# Fitting a nanobody to an S-layer homology domain

A surface that mixes acidic loops with exposed nonpolar side chains poses a chemical problem: a binder must cover the greasy parts while replacing the water it strips from the charged ones. Here the surface belonged to an S-layer homology domain-containing protein from Pontibacillus, and the binder was a nanobody. All structures and binding effects were a prediction model's plausible guesses, not measurements.

Target sequence: MKFKDFDKDDFGFKEVQDLVMKDIIHGFMDNTFKPQNKITVRQAEILLENSTDEEVEVEMEGDLTFGKLAELFVDTLDLGETGSFEENVETMKDAGIFTEVEYTANDNVPRVKFSIFLHRALNN

Starting nanobody: QVQLQESGGGLVQAGGSLRLSCAASGSISSLYFMTWYRQAPGKQREWVATMGSSGTTNYASSVEGRFTLSRDNAKNTVYLQMNSLKPEDTAVYYCNLVDIRRNYWGQGTQVTVSS

Predicted complex (target, then binder):
């Protein structure tokens, strides 16, 4: 796996490599991965549905934020009841998908971080 | 924690140059992506350029060839050299640092390019 903007020494590379080998996520035609790029909720839903046997039942739109990601994962992966952002973060931590860092609900999720979270969800 | 401080903005005539700095302080991870975004009034924030701590760089097509990223590891500072500036480059420029733990944002620096 070779990207001009994403190297084996960058965080998330091994998770992305695994997802690429499993044909779950792909680079772009210009040989970039764009680790910093925001993604949309629709892109995240497609990847989640195609990677699992789960159906997305939550109605959300726009760019994927940490708030939307936590709600999407808690609901779709049946990790618990969806609630406030703080509650969803705790559920995501209990599932091993989020860690003990602070997350900001309205921040966009970079593509590399989404890839890490998806990889963790698939390897639970 | 990490704090980001942008500097180097200002008023410049079209065709001119500015160098923006994003200085990171605090307990900085060795692995990160540092990104410049910009936002003009009434528009959505747009990606400008990203540097990985590994040394990789990537640029938006609207700035490629005119803007150059560099860094000074001793100062934990990433620079955006902006040449051949155009009025459409007028925006608040934001520095963003993403590491495994968190996303960090600076407060922004205004760049104004007069025709």
């Amino acid at each position: 796996m070779k990207f001009k903007d994403f190297d084996k020494d960058d965080f998330g590379f091994k998770e992305v490599q695994d997802l690429v080998m499993k044909d779950i996520i792909h680079g772009f035609m210009d040989n970039t991965f764009k680790p910093q790029n925001k993604i949309t909720v629709r892109q995240a839903e497609i990847l989640l549905e195609n990677s699992t046997d789960e159906e997305v039942e939550v109605e959300m739109e726009g760019d994927l934020t940490f708030g939307k990601l936590a709600e999407l994962f808690v609901d779709t992966l049946d990790l618990g009841e969806t609630g406030s952002f703080e509650e969803n973060v705790e559920t995501m931590k209990d599932a091993g998908i989020f860690t003990e860092v602070e997350y900001t609900a309205n921040d966009n999720v970079p593509r590399v971080k989404f890839s890490i979270f998806l990889h963790r969800a698939l390897n639970n | 924690q990490v704090q980001l401080q942008e500097s180097g903005g200002g008023l410049v005539q079209a065709g001119g140059s500015l160098r923006l700095s994003c200085a990171a302080s605090g307990s900085i991870s060795s692995l990160y992506f540092m990104t410049w975004y910009r936002q003009a009034p009434g528009k959505q924030r747009e990606w400008v350029a990203t540097m990985g701590s590994s040394g990789t760089t990537n640029y938006a097509s609207s700035v490629e060839g005119r803007f150059t990223l560099s860094r000074d590891n001793a100062k934990n500072t990433v620079y955006l050299q902006m040449n051949s500036l155009k009025p459409e480059d007028t925006a608040v420029y934001y520095c963003n640092l993403v590491d495994i733990r968190r996303n960090y944002w600076g407060q922004g620096t205004q760049v104004t390019v007069s025709s």

Numbering runs sequentially along each chain, without an antibody scheme. Every substitution was made in the binder and judged against the baseline, the best design so far.

## 1. L31I

L31, in CDR1, rested against target F11. With L31I introduced, the prediction was much looser binding. No reliable pose emerged; branching close to the backbone may have suited this loop poorly.

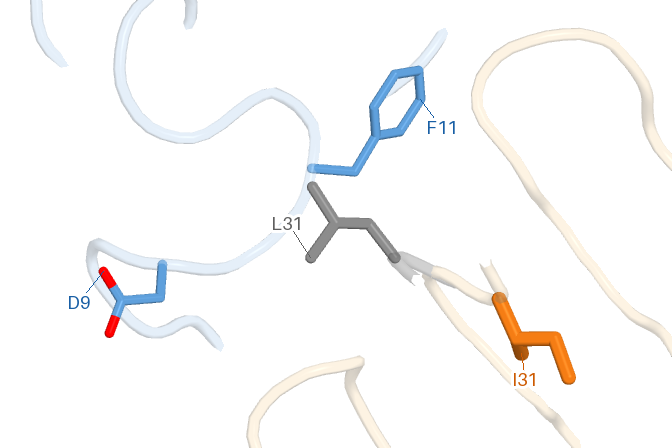
L31I beside target D9 and F11, with the old side chain gray, the new one orange and target residues blue. These views use one predicted model apiece and draw its polar contacts as dashes; the text follows the consensus of the predictions, so the two can differ.

## 2. L31V

L31V shortened the same side chain on target F11. It rendered the binder far less potent in the model, and its placement became uncertain. Valine, like isoleucine, branches at the beta carbon, suggesting a shared problem of shape.

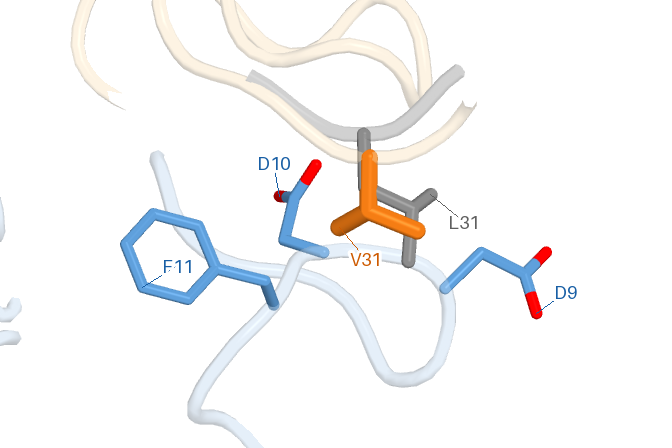
L31V beside target D9, D10 and F11.

## 3. Y32N, S54N, I100L and R101Y

Binder Y32 grazed target F11, while I100 lay against it and R101 against target V101. Binder S54 touched target D7 and hydrogen-bonded to target D10.

The predicted binding outlook was strongly negative. With four substitutions and no dependable pose, none could be singled out.

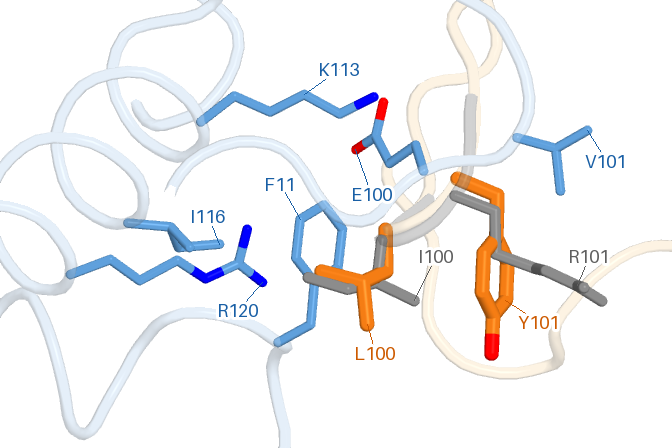
I100L and R101Y near target F11, V101, K113 and I116.

## 4. T56S

T56S removed a methyl group from a CDR2 residue that contacted target D5 and hydrogen-bonded to its backbone. Predicted binding was far worse than the baseline's, with no settled arrangement. Since serine kept the hydroxyl, the methyl may have supplied packing or oriented that bond.

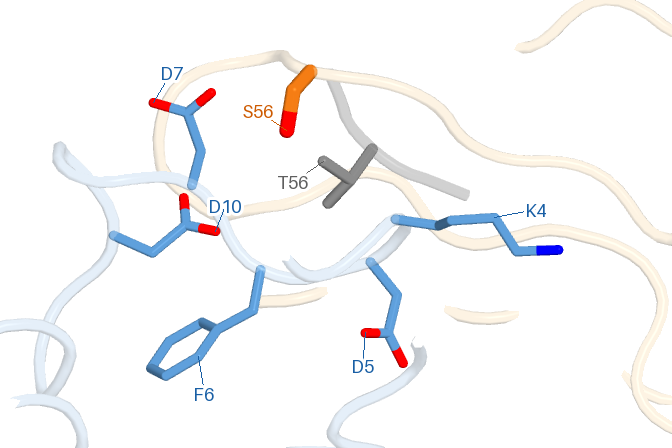
T56S near target K4, D5 and F6.

## 5. S54I

Binder S54 touched target D7 and hydrogen-bonded to target D10 through both backbone and side chain. On introducing S54I, we saw much looser computed binding. The complex could not be placed reliably, but trading a hydroxyl for hydrocarbon beside two carboxylates was a plausible cost.

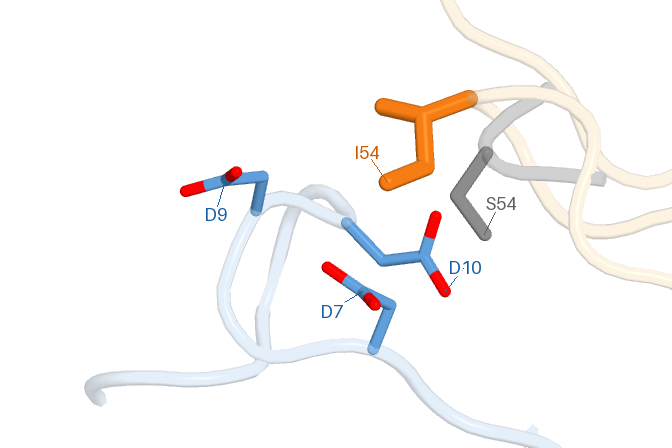
S54I beside target D7, D9 and D10.

## 6. T50H

T50, in CDR2, lay against target Q36. T50H rendered the binder less potent in the prediction.

The pose shifted, and H50 hydrogen-bonded to target D10 and the backbone of target D5. Binder Y37 gained a hydrogen bond to target Q36, and binder W47 reached target K4. However, binder S54 lost its bonds to target D10, and binder F33 left target V112. The gains apparently did not repay the losses.

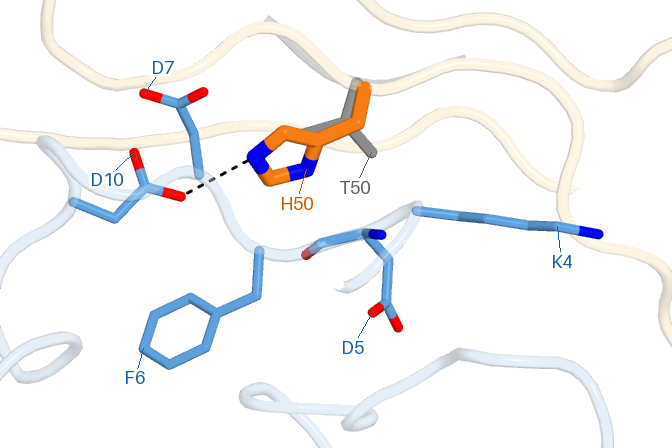
T50H near target D5 and D10, with the old binder laid onto the new pose.

## 7. S53T

S53T added a methyl group to a CDR2 serine that only brushed target D10. The computed outlook was strongly negative, and no trustworthy pose remained. So slight an original contact did not explain the loss.

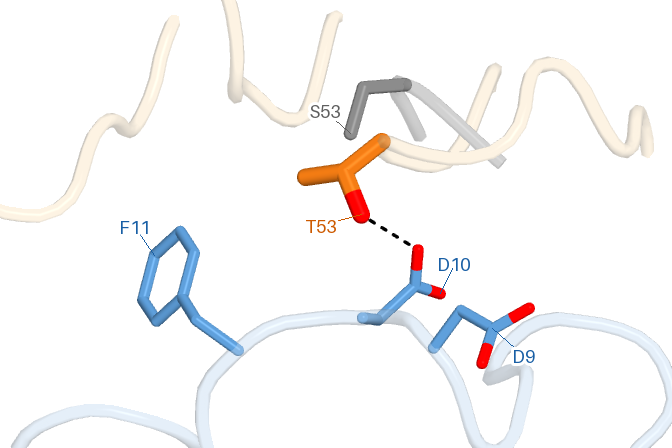
S53T beside target D9, D10 and F11.

## 8. R101K

R101, in CDR3, leaned on target V101. After R101K, expected binding was worse than the baseline's, and the docking was uncertain. The charge was retained, so arginine's reach or flat guanidinium group may have mattered.

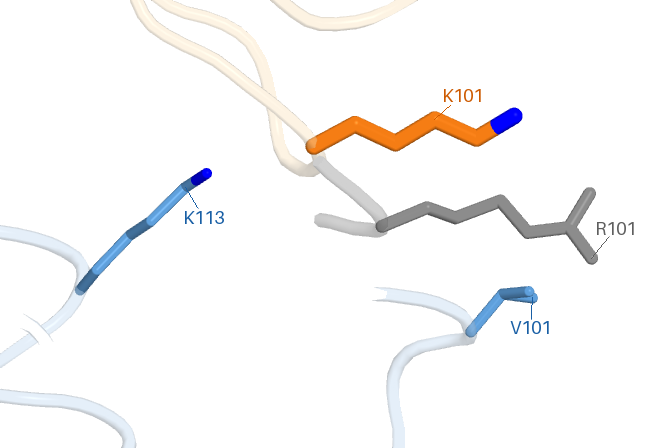
R101K beside target V101 and K113.

## 9. S54T, T56F, D99L and R102L

Binder S54 and T56 hydrogen-bonded to target D10 and D5, respectively. The backbone of binder D99 bonded to target K113, and binder R102 formed a salt bridge with target E102.

With all four substitutions, the model gave much looser binding and no credible pose. Replacing several polar groups with greasy ones probably hurt, although their separate effects were unknown.

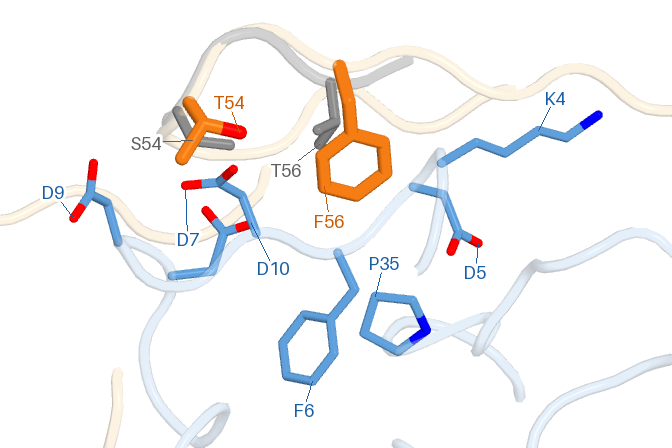
T56F and S54T near target D5, D7 and D10, with the variant laid onto the earlier pose.

## 10. L31K

L31K replaced the leucine on target F11 with a flexible, charged side chain. It rendered the binder more potent in the prediction and became the baseline.

K31 still lay against target F11. Its unbranched chain presumably fitted where isoleucine and valine had not. The acidic surroundings may also have welcomed its charge, though no salt bridge appeared.

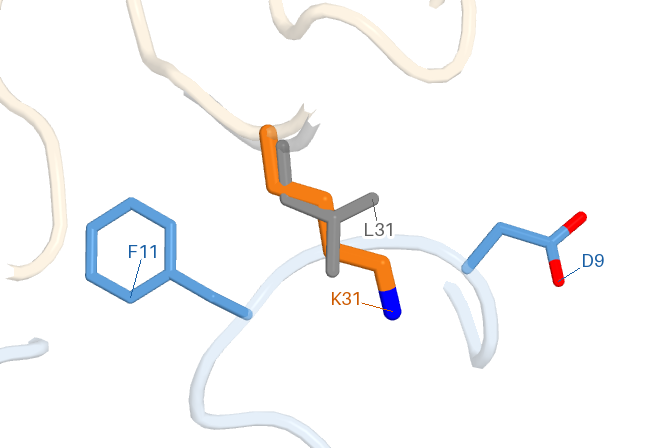
L31K beside target D9 and F11.

## 11. N103P

In the new baseline, CDR3 residue N103 touched target P110 and hydrogen-bonded to target K113 and the backbone of target N108. The predicted outlook for N103P was strongly negative, with the binding geometry unresolved. Proline removes the side-chain amide and constrains the backbone, and either could have been responsible.

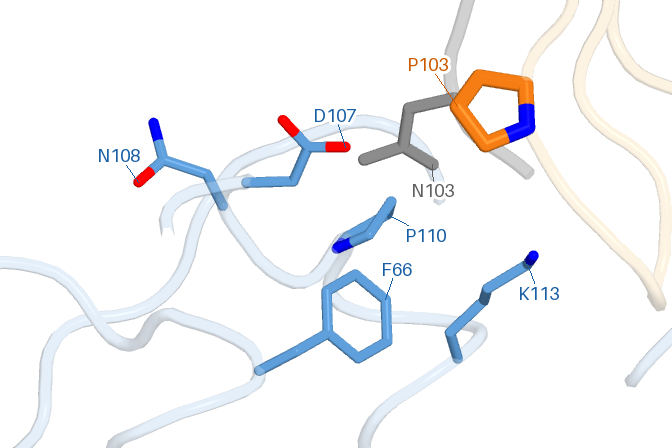
N103P near target N108, P110 and K113.

## 12. F33Y

F33, in CDR1, nestled among target F6, D10, F11, P35 and V112. After F33Y, modelled binding was far worse than the baseline's.

Y33 kept those neighbors and added a hydrogen bond to the backbone of target F11, while binder N58 gained one to target D5. These contacts did not explain the result, although burying a hydroxyl can cost more than its bond returns.

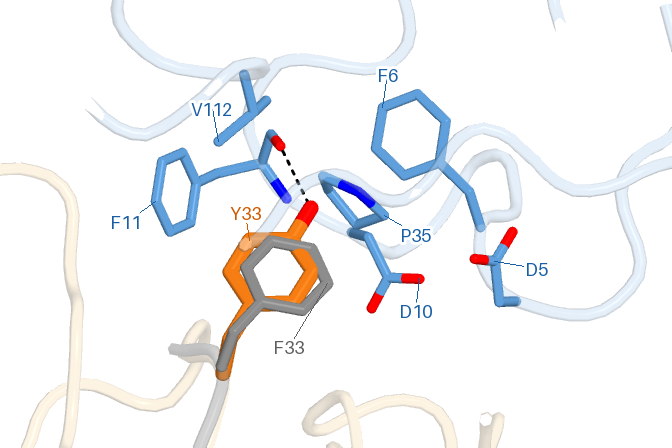
F33Y among target F6, D10, F11, P35 and V112.

## 13. T35R

Binder T35 made only glancing contact with target Q36 in this baseline. Introducing T35R gave much looser predicted binding and no clear placement. Arginine may have been too large for the space.

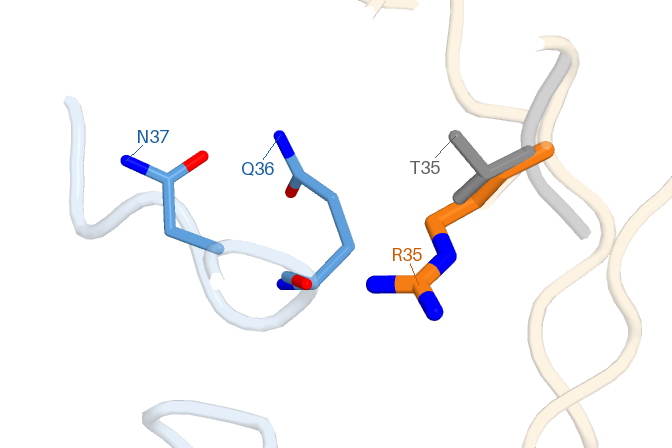
T35R near target Q36 and N37, with the variant laid onto the earlier pose.

## 14. G52N

G52, in CDR2, scarcely reached target D10. G52N rendered the binder more potent in the model and joined L31K in the baseline.

N52 hydrogen-bonded to target D7 and D10, and binder S53 also gained bonds to D10. Binder K31, W47 and S54 lost packing against target F11, Q36 and D9, respectively. Supplying donors to the carboxylates probably outweighed those losses.

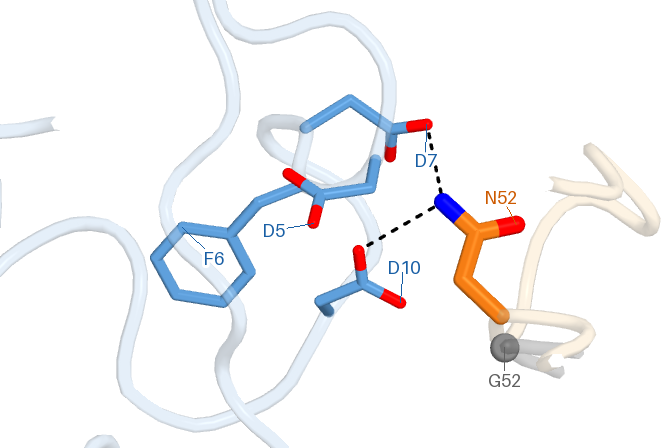
G52N near target D7 and D10.

## 15. F33W, S53N, V98E and I100L

Binder F33 contacted target F6, D10, F11 and P35, and binder S53 hydrogen-bonded to D10. In CDR3, V98 rested on target P110 and I100 on target F11. The predicted outlook was positive, and all four substitutions were carried forward.

In a shifted pose, W33 lay against target F11, V112, K113 and I116 and bonded to the F11 backbone. N53 hydrogen-bonded to the backbones of target D9 and F11. E98 touched target V101, bonded to target Y103 and formed a salt bridge with target K113. L100 stayed on target F11, its backbone bonding to target T99.

Framework Q44 gained bonds to target N106 and N108, while binder N52 and S54 lost theirs to target D7. Aromatic packing and charge pairing plausibly helped, but no substitution was tested alone.

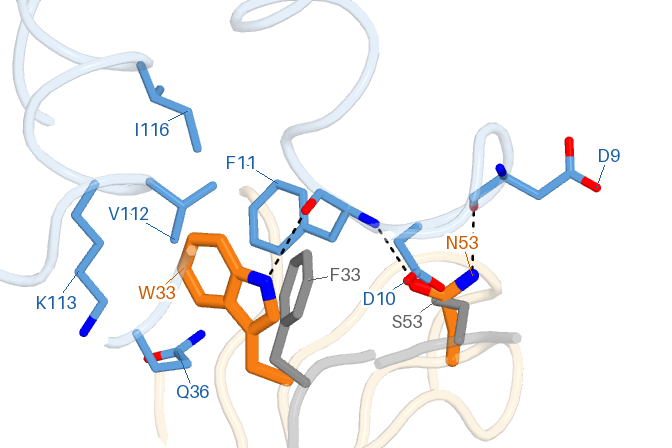
F33W and S53N near target D9, F11, K113 and I116, with the old binder laid onto the new pose.

## 16. K31N, T50W, N53W and E98I

Binder K31 now touched target F11 and bonded to the backbone of target D9, while binder T50 lay on target Q36. Binder N53 held the target backbone at D9 and F11, and binder E98 paired with target K113.

Predicted binding after these substitutions was far worse than the baseline's, with no convincing pose. Lost polar partners or crowding by the tryptophans could have contributed.

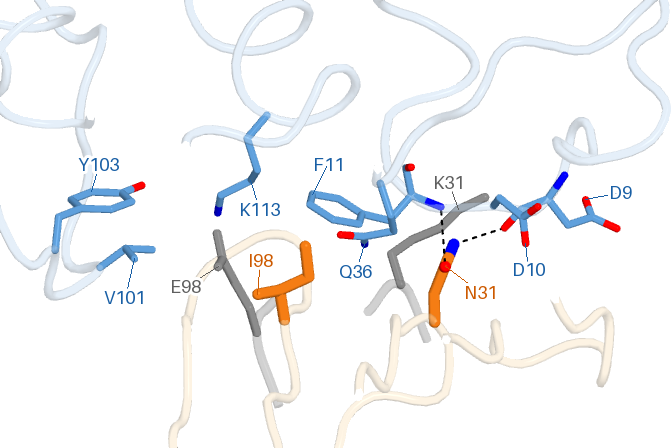
E98I and K31N near target D9, F11, Y103 and K113.

## What the predictions favored

The best design was variant 15, carrying L31K, F33W, G52N, S53N, V98E and I100L. Its predicted binding was far better than the starting nanobody's, and its interface was modelled with confidence.

Final sequence: QVQLQESGGGLVQAGGSLRLSCAASGSISSKYWMTWYRQAPGKQREWVATMNNSGTTNYASSVEGRFTLSRDNAKNTVYLQMNSLKPEDTAVYYCNLEDLRRNYWGQGTQVTVSS

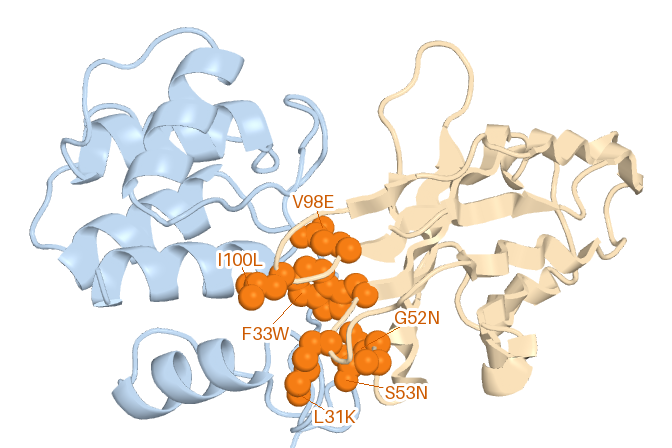
The final complex, with the target pale blue, the binder pale orange and side chains that differ from the start as orange spheres.

Around target F11, the predictions favored lysine at binder position 31, a large aromatic at 33 and an aliphatic side chain at 100. Against the acidic loop from target D5 to D10, they favored compact hydrogen-bonding residues in CDR2: N52, N53, S54 and T56. Binder E98 supplied a negative partner for target K113, while framework Q44 and R45 engaged the target loop from T104 to N108. Only K31 and N52 were shown to be improvements individually; W33, N53, E98 and L100 were supported as a set.

The predictions disfavored beta-branching at binder positions 31 and 53, hydrocarbon at 54, tyrosine at 33, arginine at 35, histidine at 50 and proline at 103. Even the conservative T56S and R101K were costly, and an added hydrogen bond did not guarantee better predicted binding.